Designing a minibinder against a Deinococcus glyoxalase

The target is a glyoxalase from Deinococcus, or possibly one domain of it. The binding site is a largely nonpolar surface where a long loop runs alongside strand and helix residues. The binder is a 66-residue helical miniprotein that meets this surface with its first and third helices.

Target sequence: MTLLSGFDHMTIQAPHGYQSQARAFFGTFLELPELAHPPVVTERGGLWFGLLDGRQLHIAVCEPFAPLDIGHPALRCTDLDAVLARAAEYGVVAMPDTLLSPLRRAFLSDPWGNRLEIIERP

Starting binder sequence: QSPEDEQREAVLKSIDILLEKLRADPSASPELIARVEEVRQRLAAGGDLRELFNEAHKLAFHYFFQ

Structure prediction before any mutation:
Amino acid sequence: MTLLSGFDHMTIQAPHGYQSQARAFFGTFLELPELAHPPVVTERGGLWFGLLDGRQLHIAVCEPFAPLDIGHPALRCTDLDAVLARAAEYGVVAMPDTLLSPLRRAFLSDPWGNRLEIIERP
Amino acid sequence: QSPEDEQREAVLKSIDILLEKLRADPSASPELIARVEEVRQRLAAGGDLRELFNEAHKLAFHYFFQ
Repeated sequence: MTLLSGFDHMTIQAPHGYQSQARAFFGTFLELPELAHPPVVTERGGLWFGLLDGRQLHIAVCEPFAPLDIGHPALRCTDLDAVLARAAEYGVVAMPDTLLSPLRRAFLSDPWGNRLEIIERP
Repeated sequence: QSPEDEQREAVLKSIDILLEKLRADPSASPELIARVEEVRQRLAAGGDLRELFNEAHKLAFHYFFQ
């Protein structure tokens, strides 16, 4: 028996008033479903998004806001070329990276400068 | 060709797509287009990849996700 069984969620930070931008970026552009969350989360300005595997991305207000220099979540995709094509469609600048070749990945930034890694796992 | 050189070229292509969208949009200001062009020029000239990637992202964000 293991003491821990896996990731449940990752929280990223955003500035006050972020919610419409988060819905546009994570909801519409990245197609993550918005999840219901307890009223206390809503009252504190939080938003939750789902991932296909049942894990979650949570967003919380942080004032003053600054993105982390290095720390970031990594999200899986099955087809990185499709992600990159969608980024191009939305005017999102992407930074493909070959450091871990043959494993494919690219970096995106969210609306407030948080680094996001998109890693291909077919 | 080095991994950084490959990344630089991919970011330049991404910025070119952004510029294409901006130039096709009558609501995009000439000032915004000029700022993105300046970032592209510095990136093509060998400027700091991470700094210029972040700058391009901020310009795109202010336009597309307002």

All structures and outcomes described here are computational predictions, not laboratory measurements. Each candidate makes one mutation in the parent sequence, meaning the best binder so far, and is compared with it.

Candidate 1 changes arginine 50 to leucine. In the binder's third helix, Arg50 lies close to the target's Arg115, another positive charge. With this mutation applied, predicted binding is about the same. Leu50 only grazes Arg115, so any relief from repulsion apparently comes with little new packing. The starting design remains the parent.

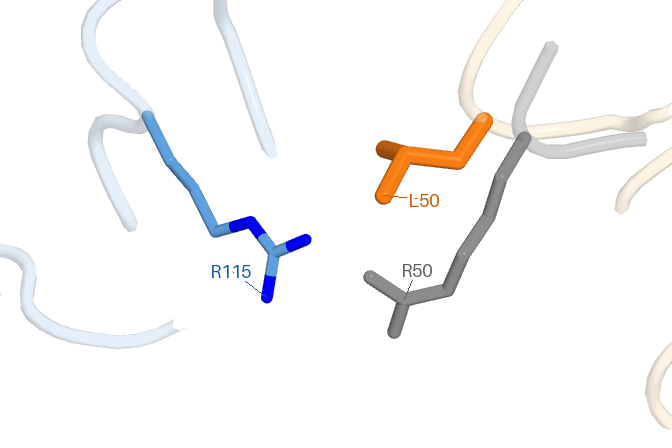
Arginine 50 to leucine is shown beside target Arg115, with the old side chain gray, the new one orange and the target blue. Here and below, any dashes link polar atoms that lie close in one sampled model; some don't hold up in repeat predictions, and the text doesn't count them.

Candidate 2 changes alanine 56 to phenylalanine. Ala56, also in the third helix, rests against the target's Val93. The variant's predicted affinity is lower than the parent's, and the model finds no reliable binding pose. A space that suits a methyl group probably cannot hold an aromatic ring, and Ala56 stays.

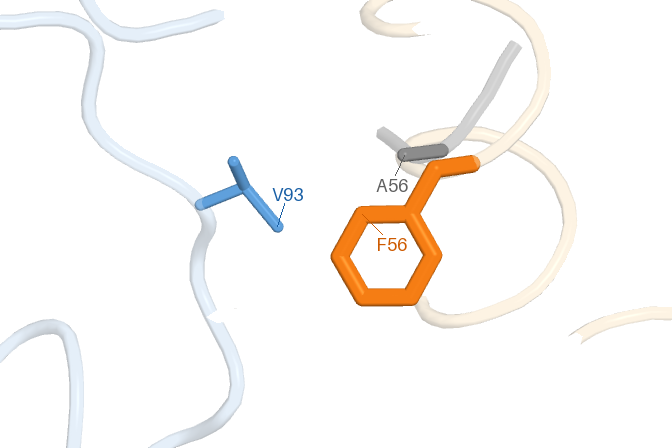
Alanine 56 to phenylalanine is shown with target Val93.

Candidate 3 changes glutamine 7 to isoleucine. Gln7, in the first helix, lies against the target's Met95 and Asp97 and hydrogen bonds to the latter. Modelling this variant gives a gain in binding over the parent. Ile7 touches both residues without the hydrogen bond, while the binder's Ser14 loses its packing against target Val93. A nonpolar neighbor for Met95 seems to be worth more than these losses. This candidate becomes the parent sequence.

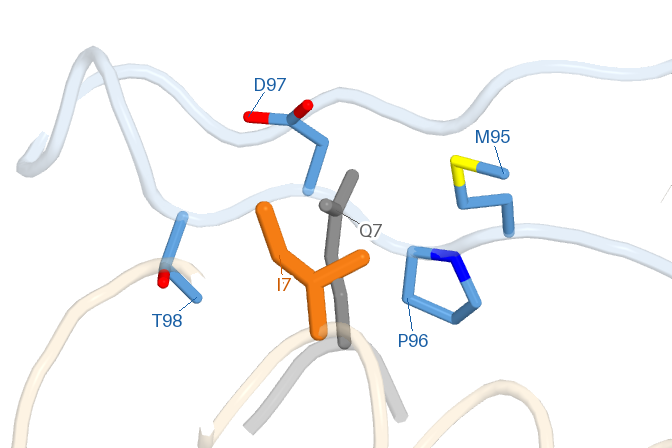
Glutamine 7 to isoleucine is shown with target Met95, Pro96, Asp97 and Thr98.

Candidate 4 changes isoleucine 17 to valine. Ile17 sits in the first helix and contacts the target's Ala88. With valine in place, binding is predicted to hold roughly steady. Val17 still reaches Ala88, which suggests that isoleucine's extra carbon adds little. The parent keeps Ile17.

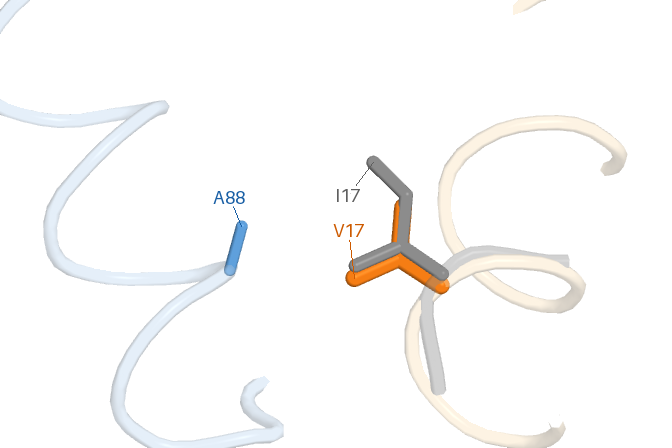
Isoleucine 17 to valine is shown with target Ala88.

Candidate 5 changes valine 11 to methionine. Val11, one helical turn beyond Ile7, also leans on the target's Met95. Computed affinity falls far below the parent's, and no convincing complex emerges. Methionine is nonpolar too, but its longer chain may crowd a spot that compact valine already fills. The mutation is dropped.

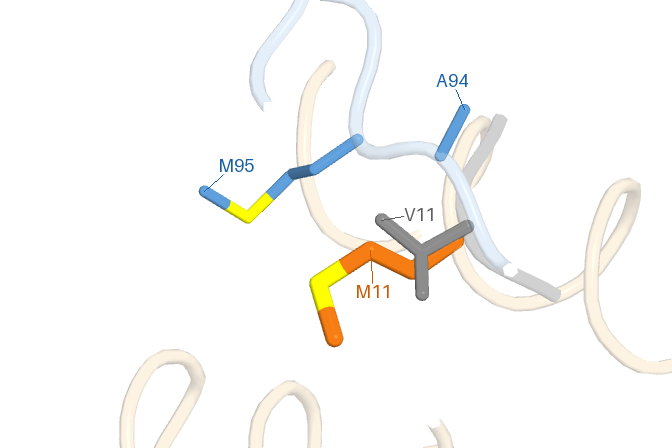
Valine 11 to methionine is shown with target Ala94 and Met95.

Candidate 6 changes leucine 18 to methionine. Leu18, in the first helix, lies against the target's Gly91. The prediction for this variant is a large loss of binding, with no dependable pose. Glycine has no side chain, so the binder approaches the target backbone directly here, and a longer, more flexible residue may fit poorly. Leu18 is retained.

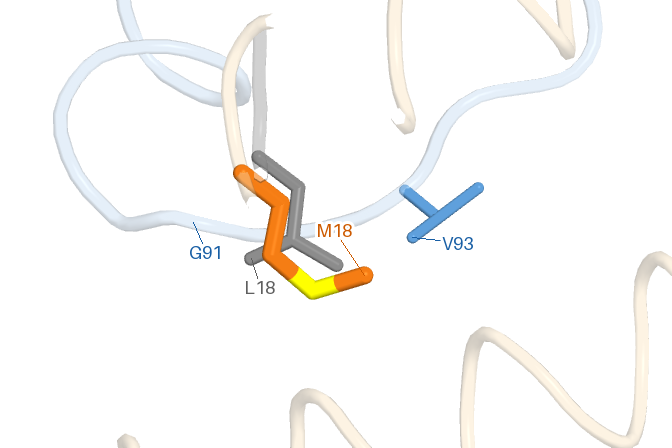
Leucine 18 to methionine is shown with target Gly91 and Val93.

Candidate 7 changes isoleucine 7 to lysine. The binder's Ile7 covers the target's Met95 and Asp97. With lysine there, predicted binding is reduced. Lys7 keeps both contacts and forms a salt bridge with Asp97, and the binder's Ser14 packs against target Val93 again. As with glutamine, a polar bond to Asp97 seems less useful than a nonpolar side chain beside Met95, perhaps because water competes for the polar groups. Ile7 stays.

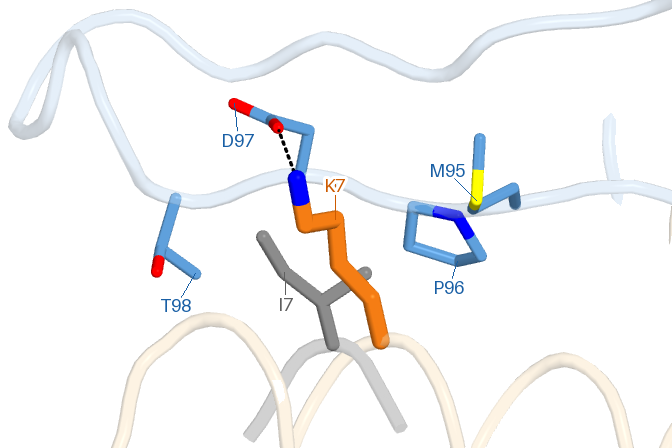
Isoleucine 7 to lysine is shown with target Met95, Pro96, Asp97 and Thr98.

Candidate 8 changes isoleucine 17 to tryptophan. The target partner of Ile17 is the small Ala88. The variant's expected affinity is far lower than the parent's, and the model cannot place it with confidence. Since valine is tolerated, the likely trouble is bulk: this position can spare a carbon but seems to lack room for an indole ring. The parent is unchanged.

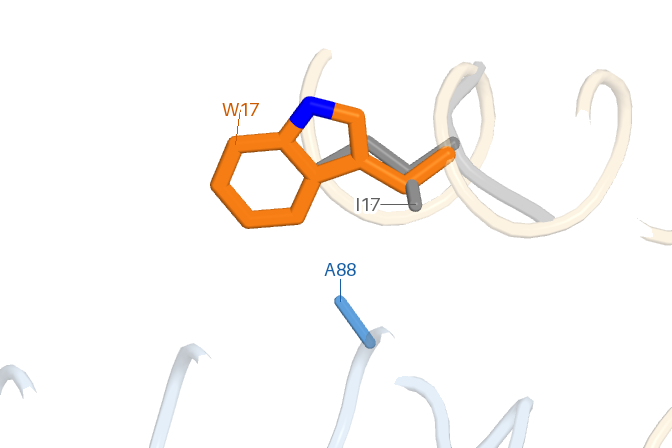
Isoleucine 17 to tryptophan is shown with target Ala88.

Candidate 9 changes lysine 21 to arginine. Lys21, in the first helix, hydrogen bonds to the backbone of the target's Glu89 and touches Gly91. Modelled binding shows a loss relative to the parent. Arg21 bonds to the backbone of both Ala88 and Glu89 but no longer packs against Gly91. The charge is the same, so lysine's slimmer shape may matter more than an added hydrogen bond. Lys21 is kept.

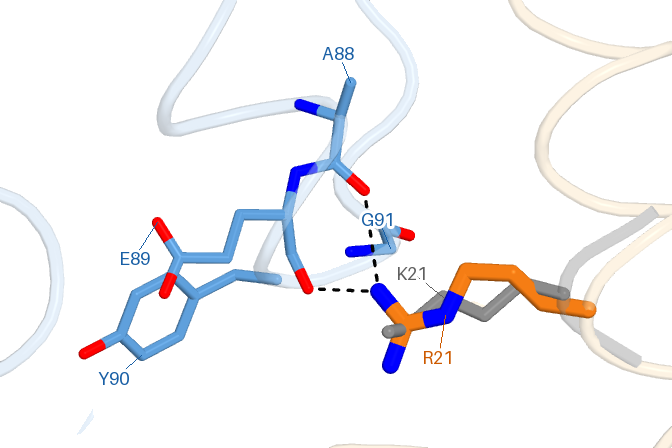
Lysine 21 to arginine is shown with target Ala88, Glu89, Tyr90 and Gly91.

Candidate 10 changes proline 3 to glutamate. Pro3, at the start of the first helix, only brushes the target's Thr98 and Leu99. With this mutation, binding is predicted to weaken. Glu3 makes firmer contact with Leu99, so the contacts do not readily explain the result. Proline's rigidity may help at the start of the helix, and it stays.

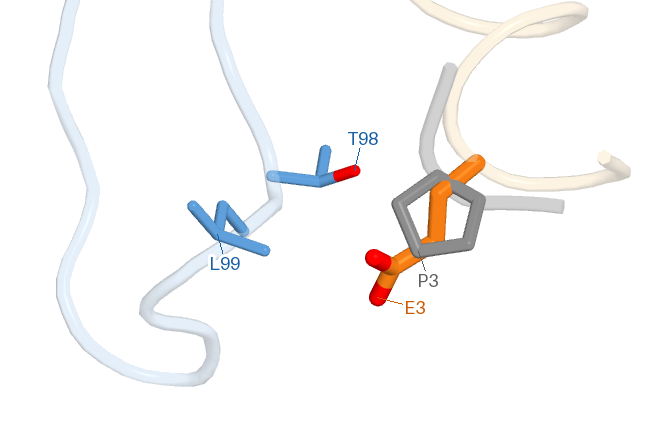
Proline 3 to glutamate is shown with target Thr98 and Leu99.

Candidate 11 changes phenylalanine 65 to methionine. Phe65, at the end of the third helix, nestles among the target's Ala24, Phe29, Tyr90 and Val92. The variant's computed affinity is below the parent's. Met65 keeps Ala24 and Phe29 and picks up Phe25, but loses Tyr90 and Val92. A broad, flat ring probably spans this hydrophobic patch better than a thin chain. The parent retains Phe65.

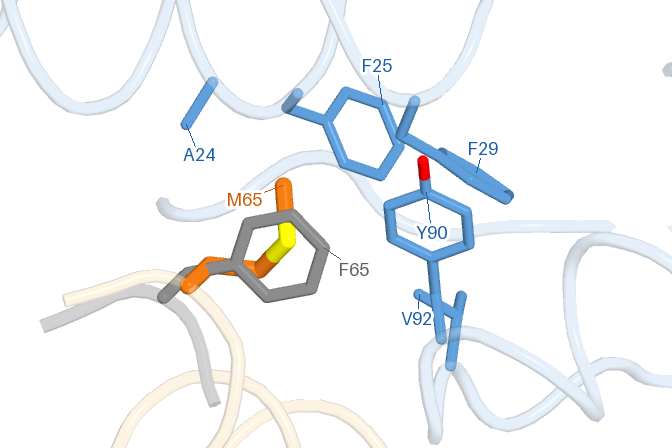
Phenylalanine 65 to methionine is shown with target Ala24, Phe25, Phe29, Tyr90 and Val92.

Candidate 12 changes serine 14 to tryptophan. Ser14, midway along the first helix, hydrogen bonds to the backbone of the target's Ala94. Here the model predicts a large loss of binding and offers no trustworthy pose. Tryptophan removes the hydroxyl and adds great bulk where the helix runs close to the loop, and either could be responsible. The mutation is discarded.

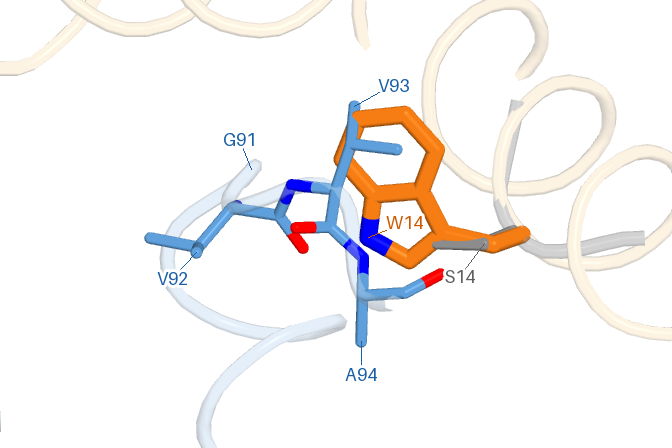
Serine 14 to tryptophan is shown with target Gly91 through Ala94, the variant being overlaid on the parent's pose.

Candidate 13 changes leucine 18 to valine. The binder's Leu18 contacts the target's Gly91. With valine applied, predicted binding is greatly enhanced. Val18 touches the same glycine, so no new partner accounts for the gain. Together with the methionine result, this suggests that a shorter side chain lets the helix settle more comfortably against the loop. This candidate becomes the parent, carrying Ile7 and Val18.

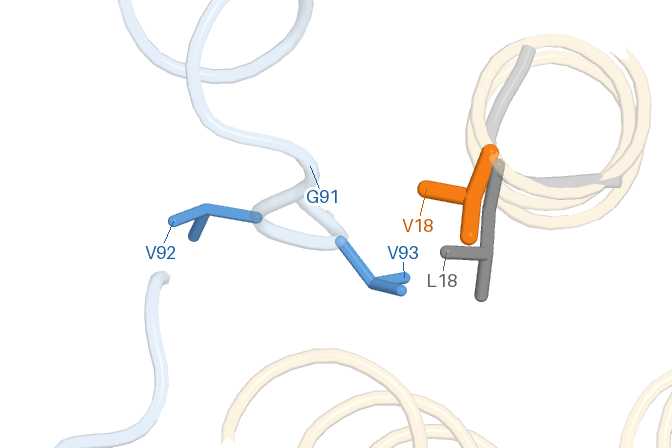
Leucine 18 to valine is shown with target Gly91, Val92 and Val93.

Candidate 14 changes glutamate 20 to alanine. Glu20 is in the first helix and has no consistent contact with the target. The variant's predicted affinity is similar to the parent's. Ala20 makes no lasting contact either, as fits a position outside the interface. Glu20 remains.

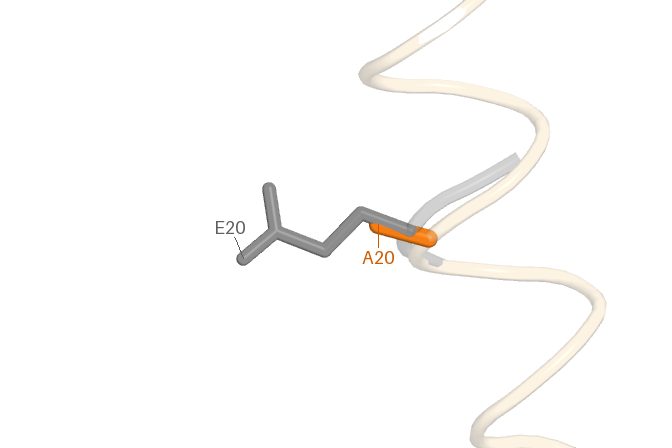
Glutamate 20 to alanine is shown, with no target residue near enough to draw.

Candidate 15 changes isoleucine 15 to leucine. Ile15, in the first helix, rests on the target's Val93. The computed result is a large loss of binding relative to the parent. Leu15 still touches Val93, so the contacts leave the drop unexplained. The two residues are isomers, and moving the branch may disturb close packing at the interface or within the binder. Ile15 stays.

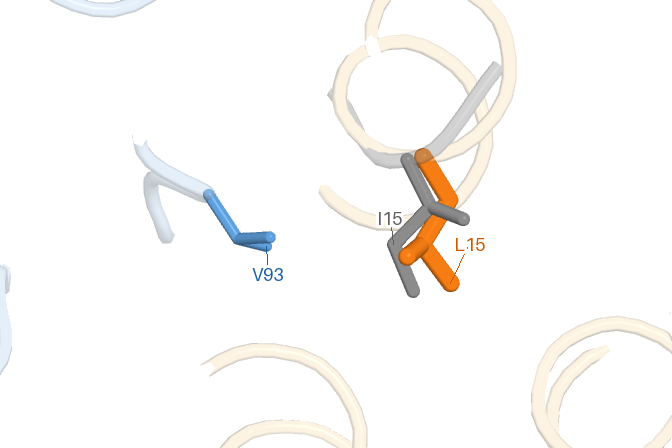
Isoleucine 15 to leucine is shown with target Val93.

Candidate 16 changes lysine 21 to aspartate. The binder's Lys21 reaches the backbone of target Glu89 and lies against Gly91. With aspartate in its place, predicted binding is sharply reduced, and no reliable pose is found. Aspartate is short, cannot donate a hydrogen bond when ionized, and would bring negative charge toward Glu89. It probably gives up even the features that arginine preserves. The parent keeps lysine.

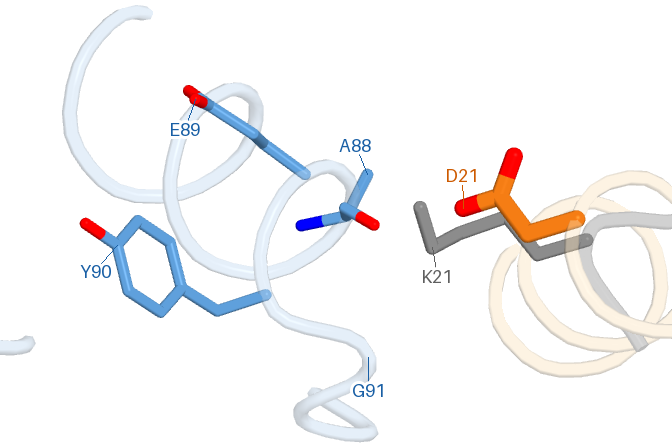
Lysine 21 to aspartate is shown with target Ala88, Glu89, Tyr90 and Gly91.

Candidate 17 changes phenylalanine 53 to leucine. From the third helix, Phe53 contacts Val93, Ala94 and Met95 in the target's loop and Leu108 and Ser109 in its strand. The variant's expected affinity is far lower, and the model settles on no clear binding arrangement. Leucine is hydrophobic but probably too small to bridge loop and strand as the ring does. Phe53 is retained.

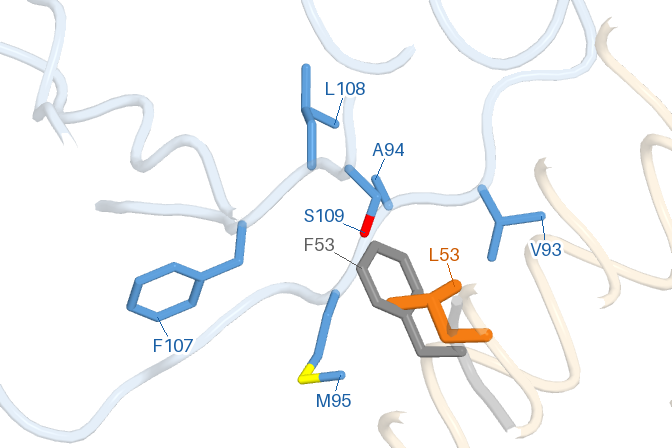
Phenylalanine 53 to leucine is shown with target Val93 through Met95 and Phe107 through Ser109.

Candidate 18 changes histidine 57 to asparagine. His57, a turn beyond Phe53, packs against the target's Ser109 and Asp110 and hydrogen bonds to their backbone. Modelling gives a gain in binding over the parent. Asn57 bonds instead to the backbone of Val93 and touches Val93 and Ser109, while the binder's Phe65 gains contact with target Phe25. The smaller amide may tie the helix to the loop and let its end sit more snugly. This candidate becomes the parent.

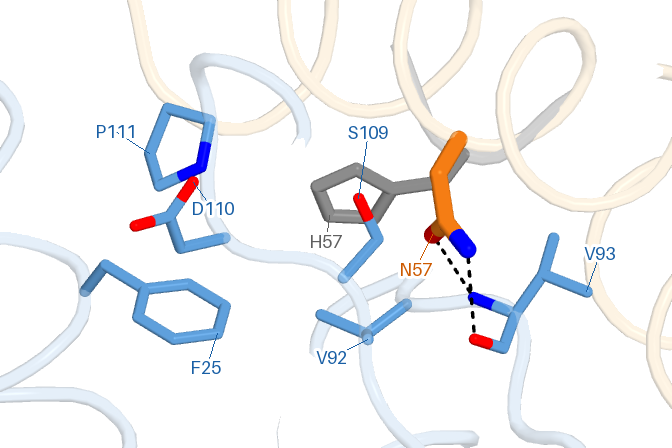
Histidine 57 to asparagine is shown with target Phe25, Val92, Val93 and Ser109 through Pro111.

Candidate 19 changes lysine 21 to histidine. The binder's Lys21 still bonds to the backbone of target Glu89 and contacts Gly91. With histidine applied, predicted binding is reduced. His21 bonds to the backbone of Ala88 instead and loses both of lysine's contacts. Taken with arginine and aspartate, this suggests that the position needs a long, slender, positive side chain. The mutation is not kept.

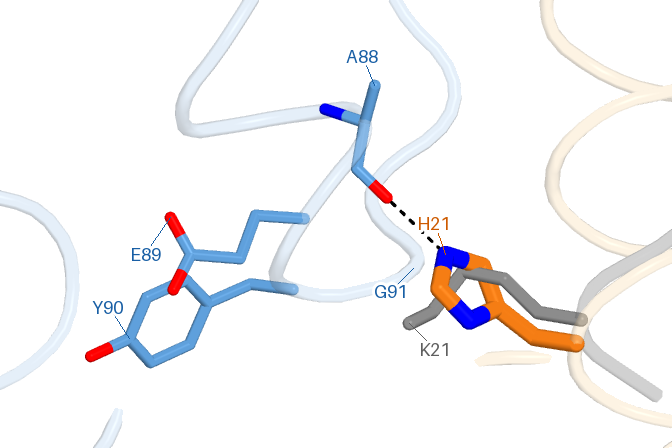
Lysine 21 to histidine is shown with target Ala88, Glu89, Tyr90 and Gly91.

The best design overall is candidate 18, which combines glutamine 7 to isoleucine, leucine 18 to valine and histidine 57 to asparagine. Its predicted binding is far better than the starting design's, and its interface is modelled with confidence.

Final binder sequence: QSPEDEIREAVLKSIDIVLEKLRADPSASPELIARVEEVRQRLAAGGDLRELFNEANKLAFHYFFQ

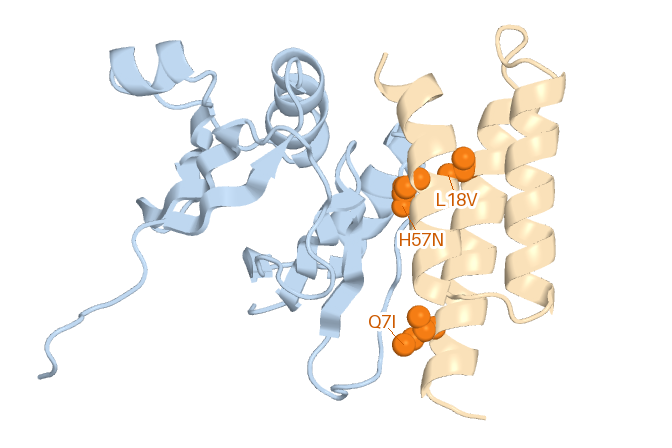
The final complex is shown with the target pale blue, the binder pale orange and the side chains that differ from the start as orange spheres.

The predictions favor a close, mostly nonpolar fit along the target's loop from Gly91 to Asp97. On the binder's first helix, that means isoleucine at position 7 and valine at 11 against target Met95, isoleucine at 15 against Val93, and valine at 18 against Gly91. Position 17 accepts isoleucine or valine beside target Ala88. On the third helix, the model prefers aromatic rings at 53, between the target's loop and strand, and at 65, in the patch around target Phe29, with small alanine at 56.

The favored polar residues reach the target's backbone: binder Ser14 to Ala94, Lys21 to Glu89 and Asn57 to Val93. Position 20 appears to matter little. Position 50 tolerates leucine in the starting design, although in the final model the binder's Arg50 bonds to the backbone of target Leu68 and Asp69.

The predictions argue against longer or bulkier side chains at binder positions 11, 14, 17, 18 and 56, against giving up the rings at 53 and 65, and against glutamate in place of Pro3 or leucine in place of Ile15. They also discourage trading well-fitting packing for an extra salt bridge or hydrogen bond, as at positions 7 and 21.